Engineer: The target is a carbohydrate kinase PfkB domain-containing protein.

Target sequence: MEKRICVAAVGDNCMDCYDDLGQSFPGGNPVNVAVYIRRLGGQASYTGAVGSDPSGRQMIEAIAAKGVDTSHVQVLEGKTAVSHVRLVEGDRVFGEYEEGVLADFKLRPEDVSFLCAQDLVATGIWGMIEGDLPSISQKVPVAFDFANKFASPIVDRAIPYVTYAFFSYDEESREDFAERCRQLGLGESSSDEEMLAGFMEAMWKLGPKAVIVTRGKAGSLAWDGSQLYRCGIVECEVVDTMGAGDSFIAGFLYGVLEGKTIPEAMRAGAENSAVTLGYSGAW

Starting minibinder: MSRELRRLARRLREMAREEMRRNGFNEDDFRLLMRMARRSARDDGITDPEEKREREMELLAEFLRYRRR

Backbone model:
């Protein structure tokens, strides 16, 4: 029997429309995770919603071309989500966002059954499936990408059902993180790392086997209830940061599913990120 | 659907966006709030435009209070 790791990603997809270039590219955090699992040699699926428009066909075809199982992508009446992006001096500036049919996405019973038969479900804060997590988490481990939204009520709703919790700490999230620390009664005069460690322990106590925080160039932290692990970045020539966070998540998840230790999985995440950083676009 | 109701909904969304901006929330936070509001209303079977607006304002107020805790 071939031992194949099967990760089911769930949540948003979005066409990233570069109006200045007249080009659009498939995107979405869970889509990226699924594609990166395939790149690592695993099996992957994506569950989400596209519109009945040409962009929806394009999205499904692009994802399927990467070997990702799209059999549980819903085609809903309406438009596929689109994010308008501009390049300003080589940097992405995100403009208008049209969520389209994503507002109507919800898991169907057959989607839940499919997810529960996989090795792990990877989702995130935009998927809006928190209500399904109690039943899903009883059958299959859940990885949840909370992005940089430390103080969101969604954190409190989802965290009890999450096996691997991921957060992104960056300058933009500093105030949101500080607010969350105040809500938790953590010291405001502590260093950022001390506050992160306290936050990670608070989240770990609520359910996860591990809480992971990525910090861009500063690398990553993970807390498993006994140790705080640190992992630096893998040095590389950075071409494009698109998808680096999702690459870390995919490398980490594939690593733990192969039986790697937390620090080994963090390294696998960092290595996978470095690959993505070395070329243009997420994939 | 009435043109007047659509105009009111747009004004409400812009008011919520502006109020969030004044309280230090970014555009991404607003998008998340709007997704939560639409999903919450749908899950509760709310179809009346006025009830949808009430739900949006309740969630905005809750979100702002949550940030202040």

Analyst: However plausible, the structures and binding effects here are predictions, not measurements.

Engineer: What does L32Y+R42E+R68Y do?

Analyst: Binder Leu32, on helix 2, rests against the target's Ile125, Trp126, Met128 and Ile154. Binder Arg42 forms a salt bridge with target Asp104, while Arg68 has no lasting contact. Predicted binding is far weaker, with no reliable docking. Tyrosine may crowd the leucine's site and glutamate may repel Asp104, but their effects can't be separated.

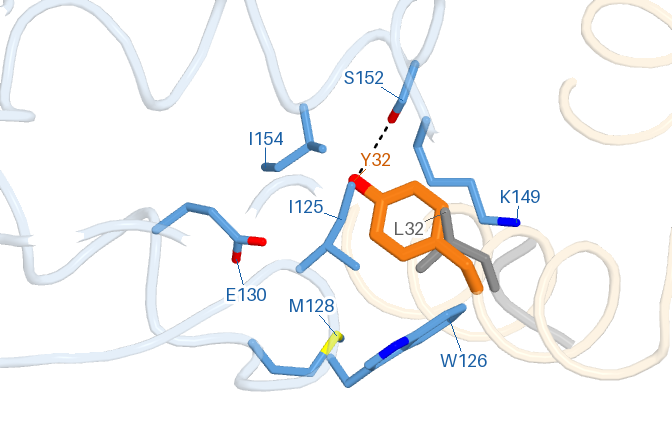
L32Y near target Ile125, Trp126, Met128 and Ile154, with the old side chain gray, the new one orange and target residues blue. Here and below, any dashes link polar atoms that lie close in one sampled model; the text follows the consensus of the predictions, so the two can differ.

Engineer: And L32R+R35H+R39G?

Analyst: Besides Leu32, this changes binder Arg35, which forms salt bridges with target Asp12 and Glu99, hydrogen-bonds to Tyr97 and the Trp126 backbone, and lies against Trp126 and Met128. Binder Arg39 touches target Met128 and hydrogen-bonds to the Phe105 backbone. The mutant is predicted to weaken binding greatly, and its placement is uncertain. Charge on a nonpolar patch, lost reach and a helix-loosening glycine could all contribute.

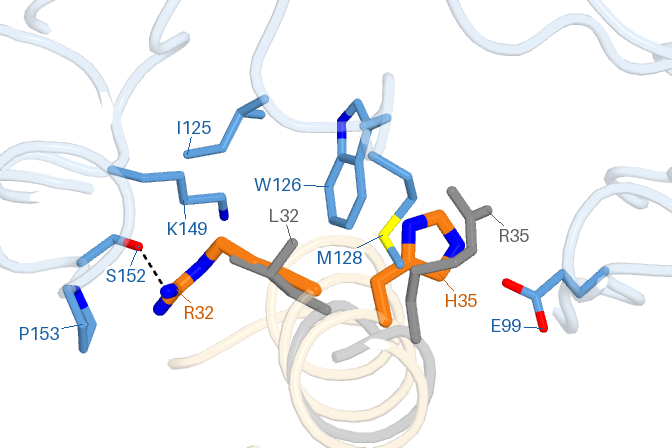
R35H and L32R near target Glu99, Ile125, Trp126 and Met128.

Engineer: What about L32Q alone?

Analyst: Glutamine replaces the leucine on the target's Ile125, Trp126, Met128 and Ile154. Predicted binding is much weaker, with no trustworthy arrangement. A polar amide probably gives up water there without finding hydrogen-bond partners.

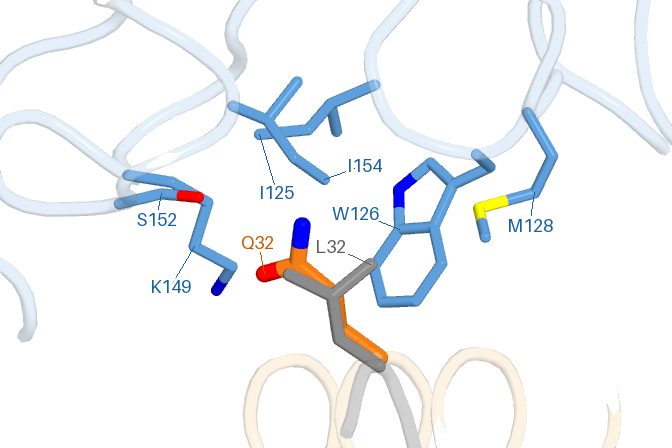
L32Q near target Ile125, Trp126, Met128 and Ile154.

Engineer: And R35H by itself?

Analyst: It removes the arginine linking the target's Asp12, Glu99 and Trp126. This is predicted to weaken binding sharply, leaving no dependable complex. Histidine is shorter and mostly neutral, so it likely can't serve both the acids and the nonpolar surface.

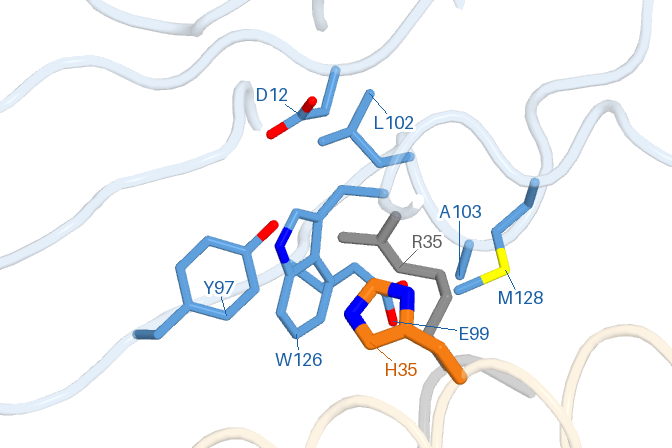
R35H near target Asp12, Tyr97, Glu99 and Trp126.

Engineer: How does D28F fare?

Analyst: Binder Asp28, on helix 2, only grazes target Trp126 and Lys149. Predicted binding becomes far weaker, and the binder has no clear placement. Such light contacts don't explain that, though the ring may be too bulky.

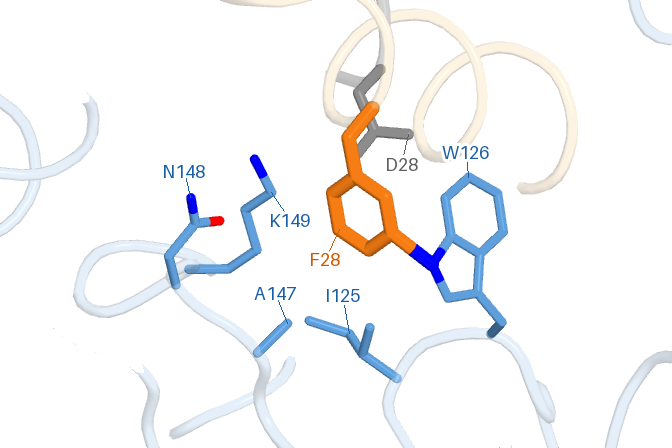
D28F near target Trp126 and Lys149.

Engineer: What happens with L32S?

Analyst: A small polar residue takes the leucine's place on the target's nonpolar patch. It is predicted to weaken binding greatly, with no convincing fit. Serine probably leaves the patch uncovered.

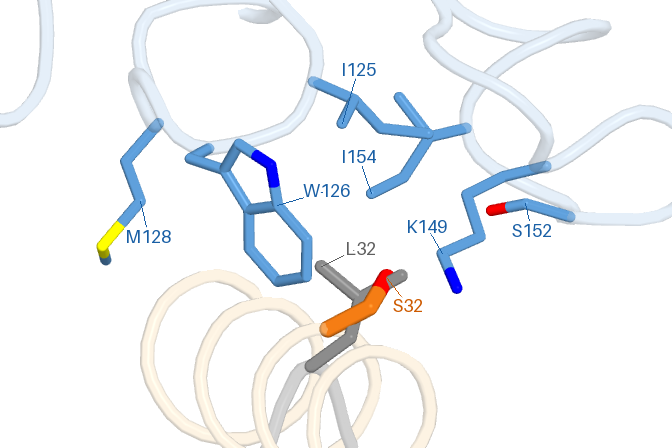
L32S near target Ile125, Trp126, Met128 and Ile154.

Engineer: And L32W?

Analyst: Here a large aromatic replaces the leucine on that same patch. Predicted binding is far weaker, and the docking is again unreliable. With glutamine and serine also faring poorly, the site seems to need both nonpolar character and roughly leucine's shape.

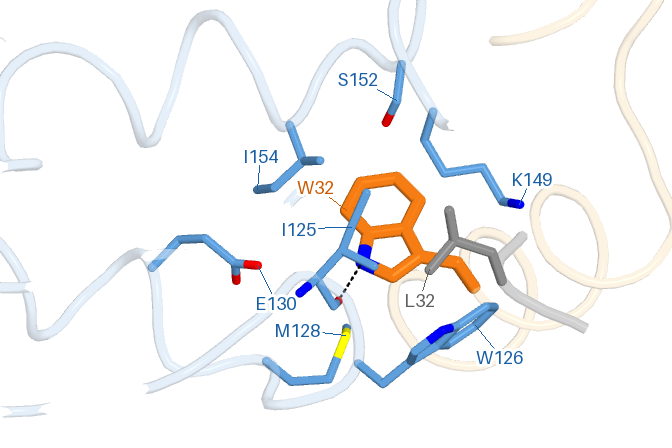
L32W near target Ile125, Trp126, Met128 and Ile154.

Engineer: What about D29E+R42M+R67E?

Analyst: Each original binder residue makes a salt bridge to the target: Asp29 with Lys149, Arg42 with Asp104, and Arg67, on helix 3, with Asp176. Together the replacements are predicted to weaken binding, and no arrangement is credible. Glu67 might repel Asp176, but this mutant doesn't isolate it.

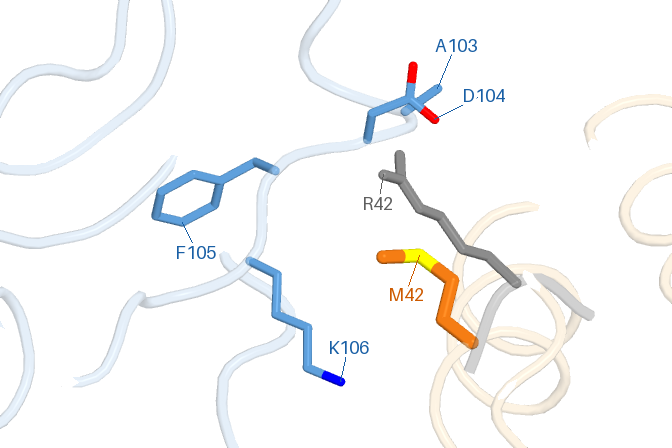
R42M near target Ala103, Asp104, Phe105 and Lys106.

Engineer: What does Y66F do?

Analyst: Binder Tyr66, on helix 3, lies against target Ala151, Ser152 and Pro153, hydrogen-bonding to Asp156, Arg180 and, through its backbone, Gln183. Predicted binding is essentially unchanged. Phe66 keeps no stable contact, and binder Phe63 leaves target Pro153. New contacts may compensate, including binder Phe25 against target Asp176 and binder Leu32 against target Lys149. The starting design remains the template.

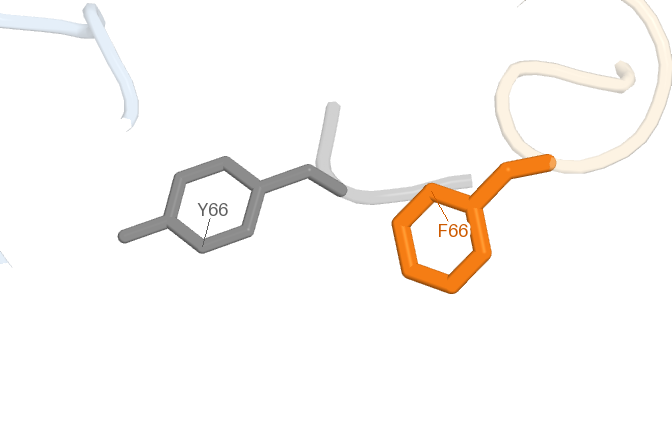
Y66F, with the old binder overlaid on the new pose and no target residue near enough to draw.

Engineer: And M36E?

Analyst: Binder Met36, on helix 2, covers target Met128 and Ile154. Predicted binding is weaker with glutamate. Glu36 gains a salt bridge with target Arg157, but the binder shifts: its Leu32 leaves target Ile154, and its Arg35 loses target Asp12 and Tyr97. The new charge pair apparently doesn't repay the lost nonpolar packing.

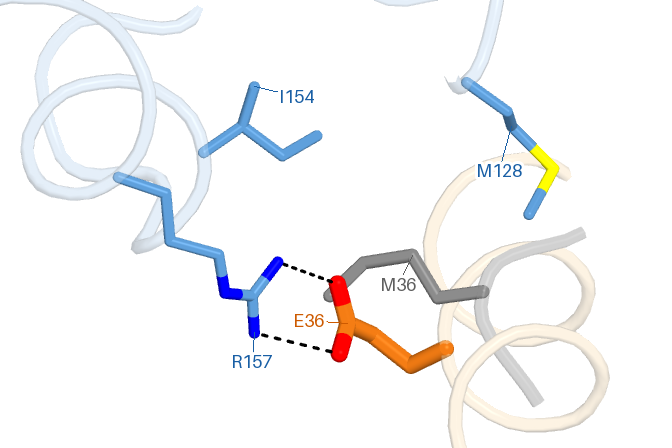
M36E near target Met128, Ile154 and Arg157.

Engineer: How about R39K?

Analyst: Binder Arg39 touches target Met128 and hydrogen-bonds to the Phe105 backbone. Lysine is predicted to strengthen binding, so this mutant becomes the template. Lys39 keeps the Met128 contact without that hydrogen bond. Binder Arg42 gains a bond to the target's Ala103 backbone, and binder Glu62 and Arg67 settle against target Pro153 and Asp176, although binder Leu32 loses target Ile125. The slimmer side chain may let its neighbours seat better.

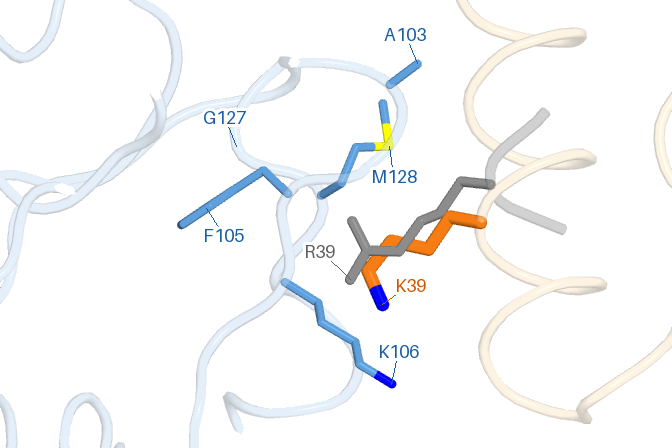
R39K near target Phe105, Gly127 and Met128.

Engineer: What does R42L do on that template?

Analyst: Binder Arg42 now hydrogen-bonds to the target's Ala103 and Phe105 backbones and leans on Asp104. Predicted binding is stronger with leucine, which joins Lys39 in the template. Leu42 keeps only the Asp104 contact, while binder Met36 gains packing against target Ile154. Leucine suits a helix and is less flexible than arginine, which may outweigh the lost bonds.

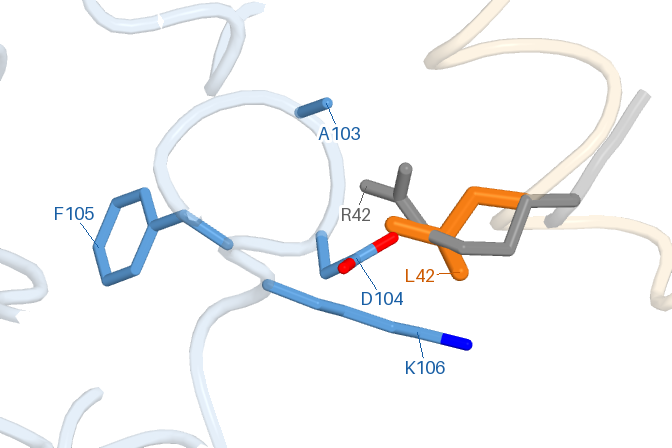
R42L near target Ala103, Asp104 and Phe105.

Engineer: And R38H+L42Q+F63G?

Analyst: Binder Arg38 forms a salt bridge with target Glu99, binder Leu42 rests on target Asp104, and binder Phe63 on target Pro153. The combination is predicted to weaken binding, so the template stays. His38 hydrogen-bonds to Glu99, and Gln42 bonds to the Asp104 backbone and touches target Lys106. Gly63 makes no lasting contact, and binder Arg35 loses target Asp12. Removing the ring may cost packing and helix stability, but the other replacements could share the blame.

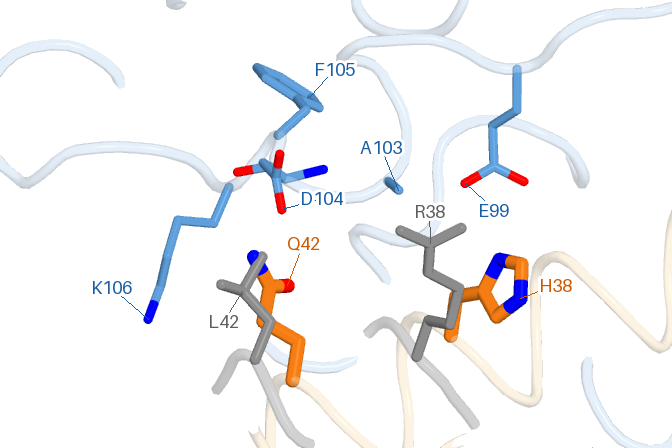
L42Q and R38H near target Glu99, Asp104 and Lys106.

Engineer: What about R31Q+L33V+R38N?

Analyst: All lie on binder helix 2. Arg31 rests against target Tyr97 and Trp126, Leu33 has no regular target contact, and Arg38 pairs with target Glu99. Predicted binding is stronger, and these replacements are kept. Gln31 retains Trp126, Val33 stays clear of the target, and Asn38 hydrogen-bonds to the target's Ala103 backbone. Binder Arg35 gains packing on Glu99 but loses target Asp12, and binder Asp28 loses a salt bridge with target Lys149. Thinning out the arginines may ease crowding around Arg35, though no single replacement can be credited.

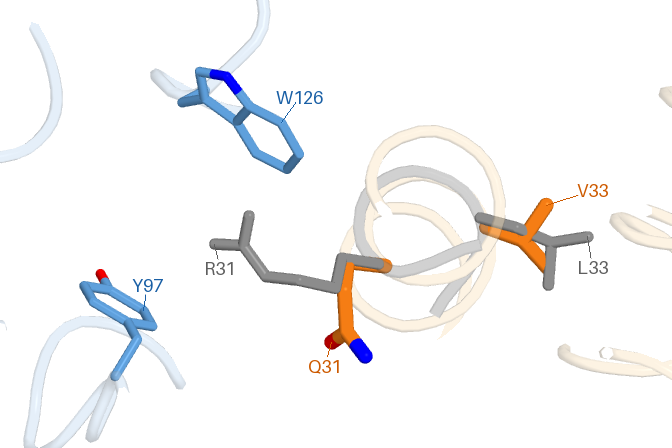
R31Q and L33V near target Tyr97 and Trp126.

Engineer: Which design is best overall?

Analyst: The one carrying R31Q+L33V+R38N+R39K+R42L. Its predicted binding is far stronger than the starting design's, and its interface is modelled with confidence.

Final sequence: MSRELRRLARRLREMAREEMRRNGFNEDDFQLVMRMANKSALDDGITDPEEKREREMELLAEFLRYRRR

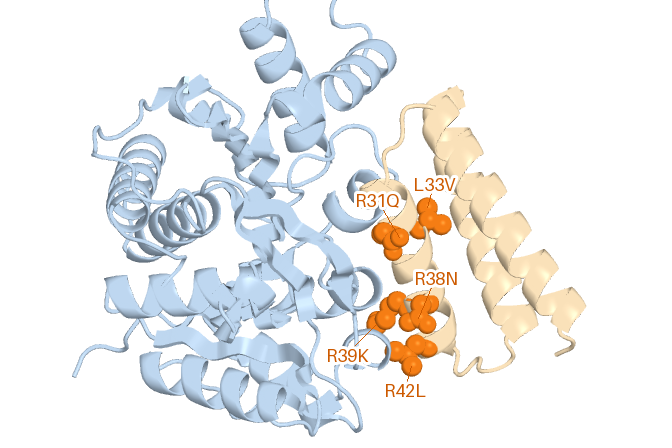
The final complex, with the target pale blue, the binder pale orange and side chains that differ from the start as orange spheres.

Engineer: So what does this target want from a binder?

Analyst: The predictions favor a helix covering the target's Trp126, Met128 and Ile154, with leucine at binder position 32, nonpolar methionine at 36, and arginine at 35 reaching along Glu99. They prefer lysine at 39 and leucine at 42 to arginine, and favor Gln31, Val33 and Asn38 as a set.

The best model also pairs binder Asp29, Glu62 and Arg67 with target Lys149, Arg157 and Asp176, respectively. Binder Phe63 and Tyr66 cover target Pro153, although phenylalanine is tolerated at 66.

The predictions argue against polar or oversized residues at binder position 32, histidine at 35, phenylalanine at 28, and trading the nonpolar packing at 36 for a salt bridge.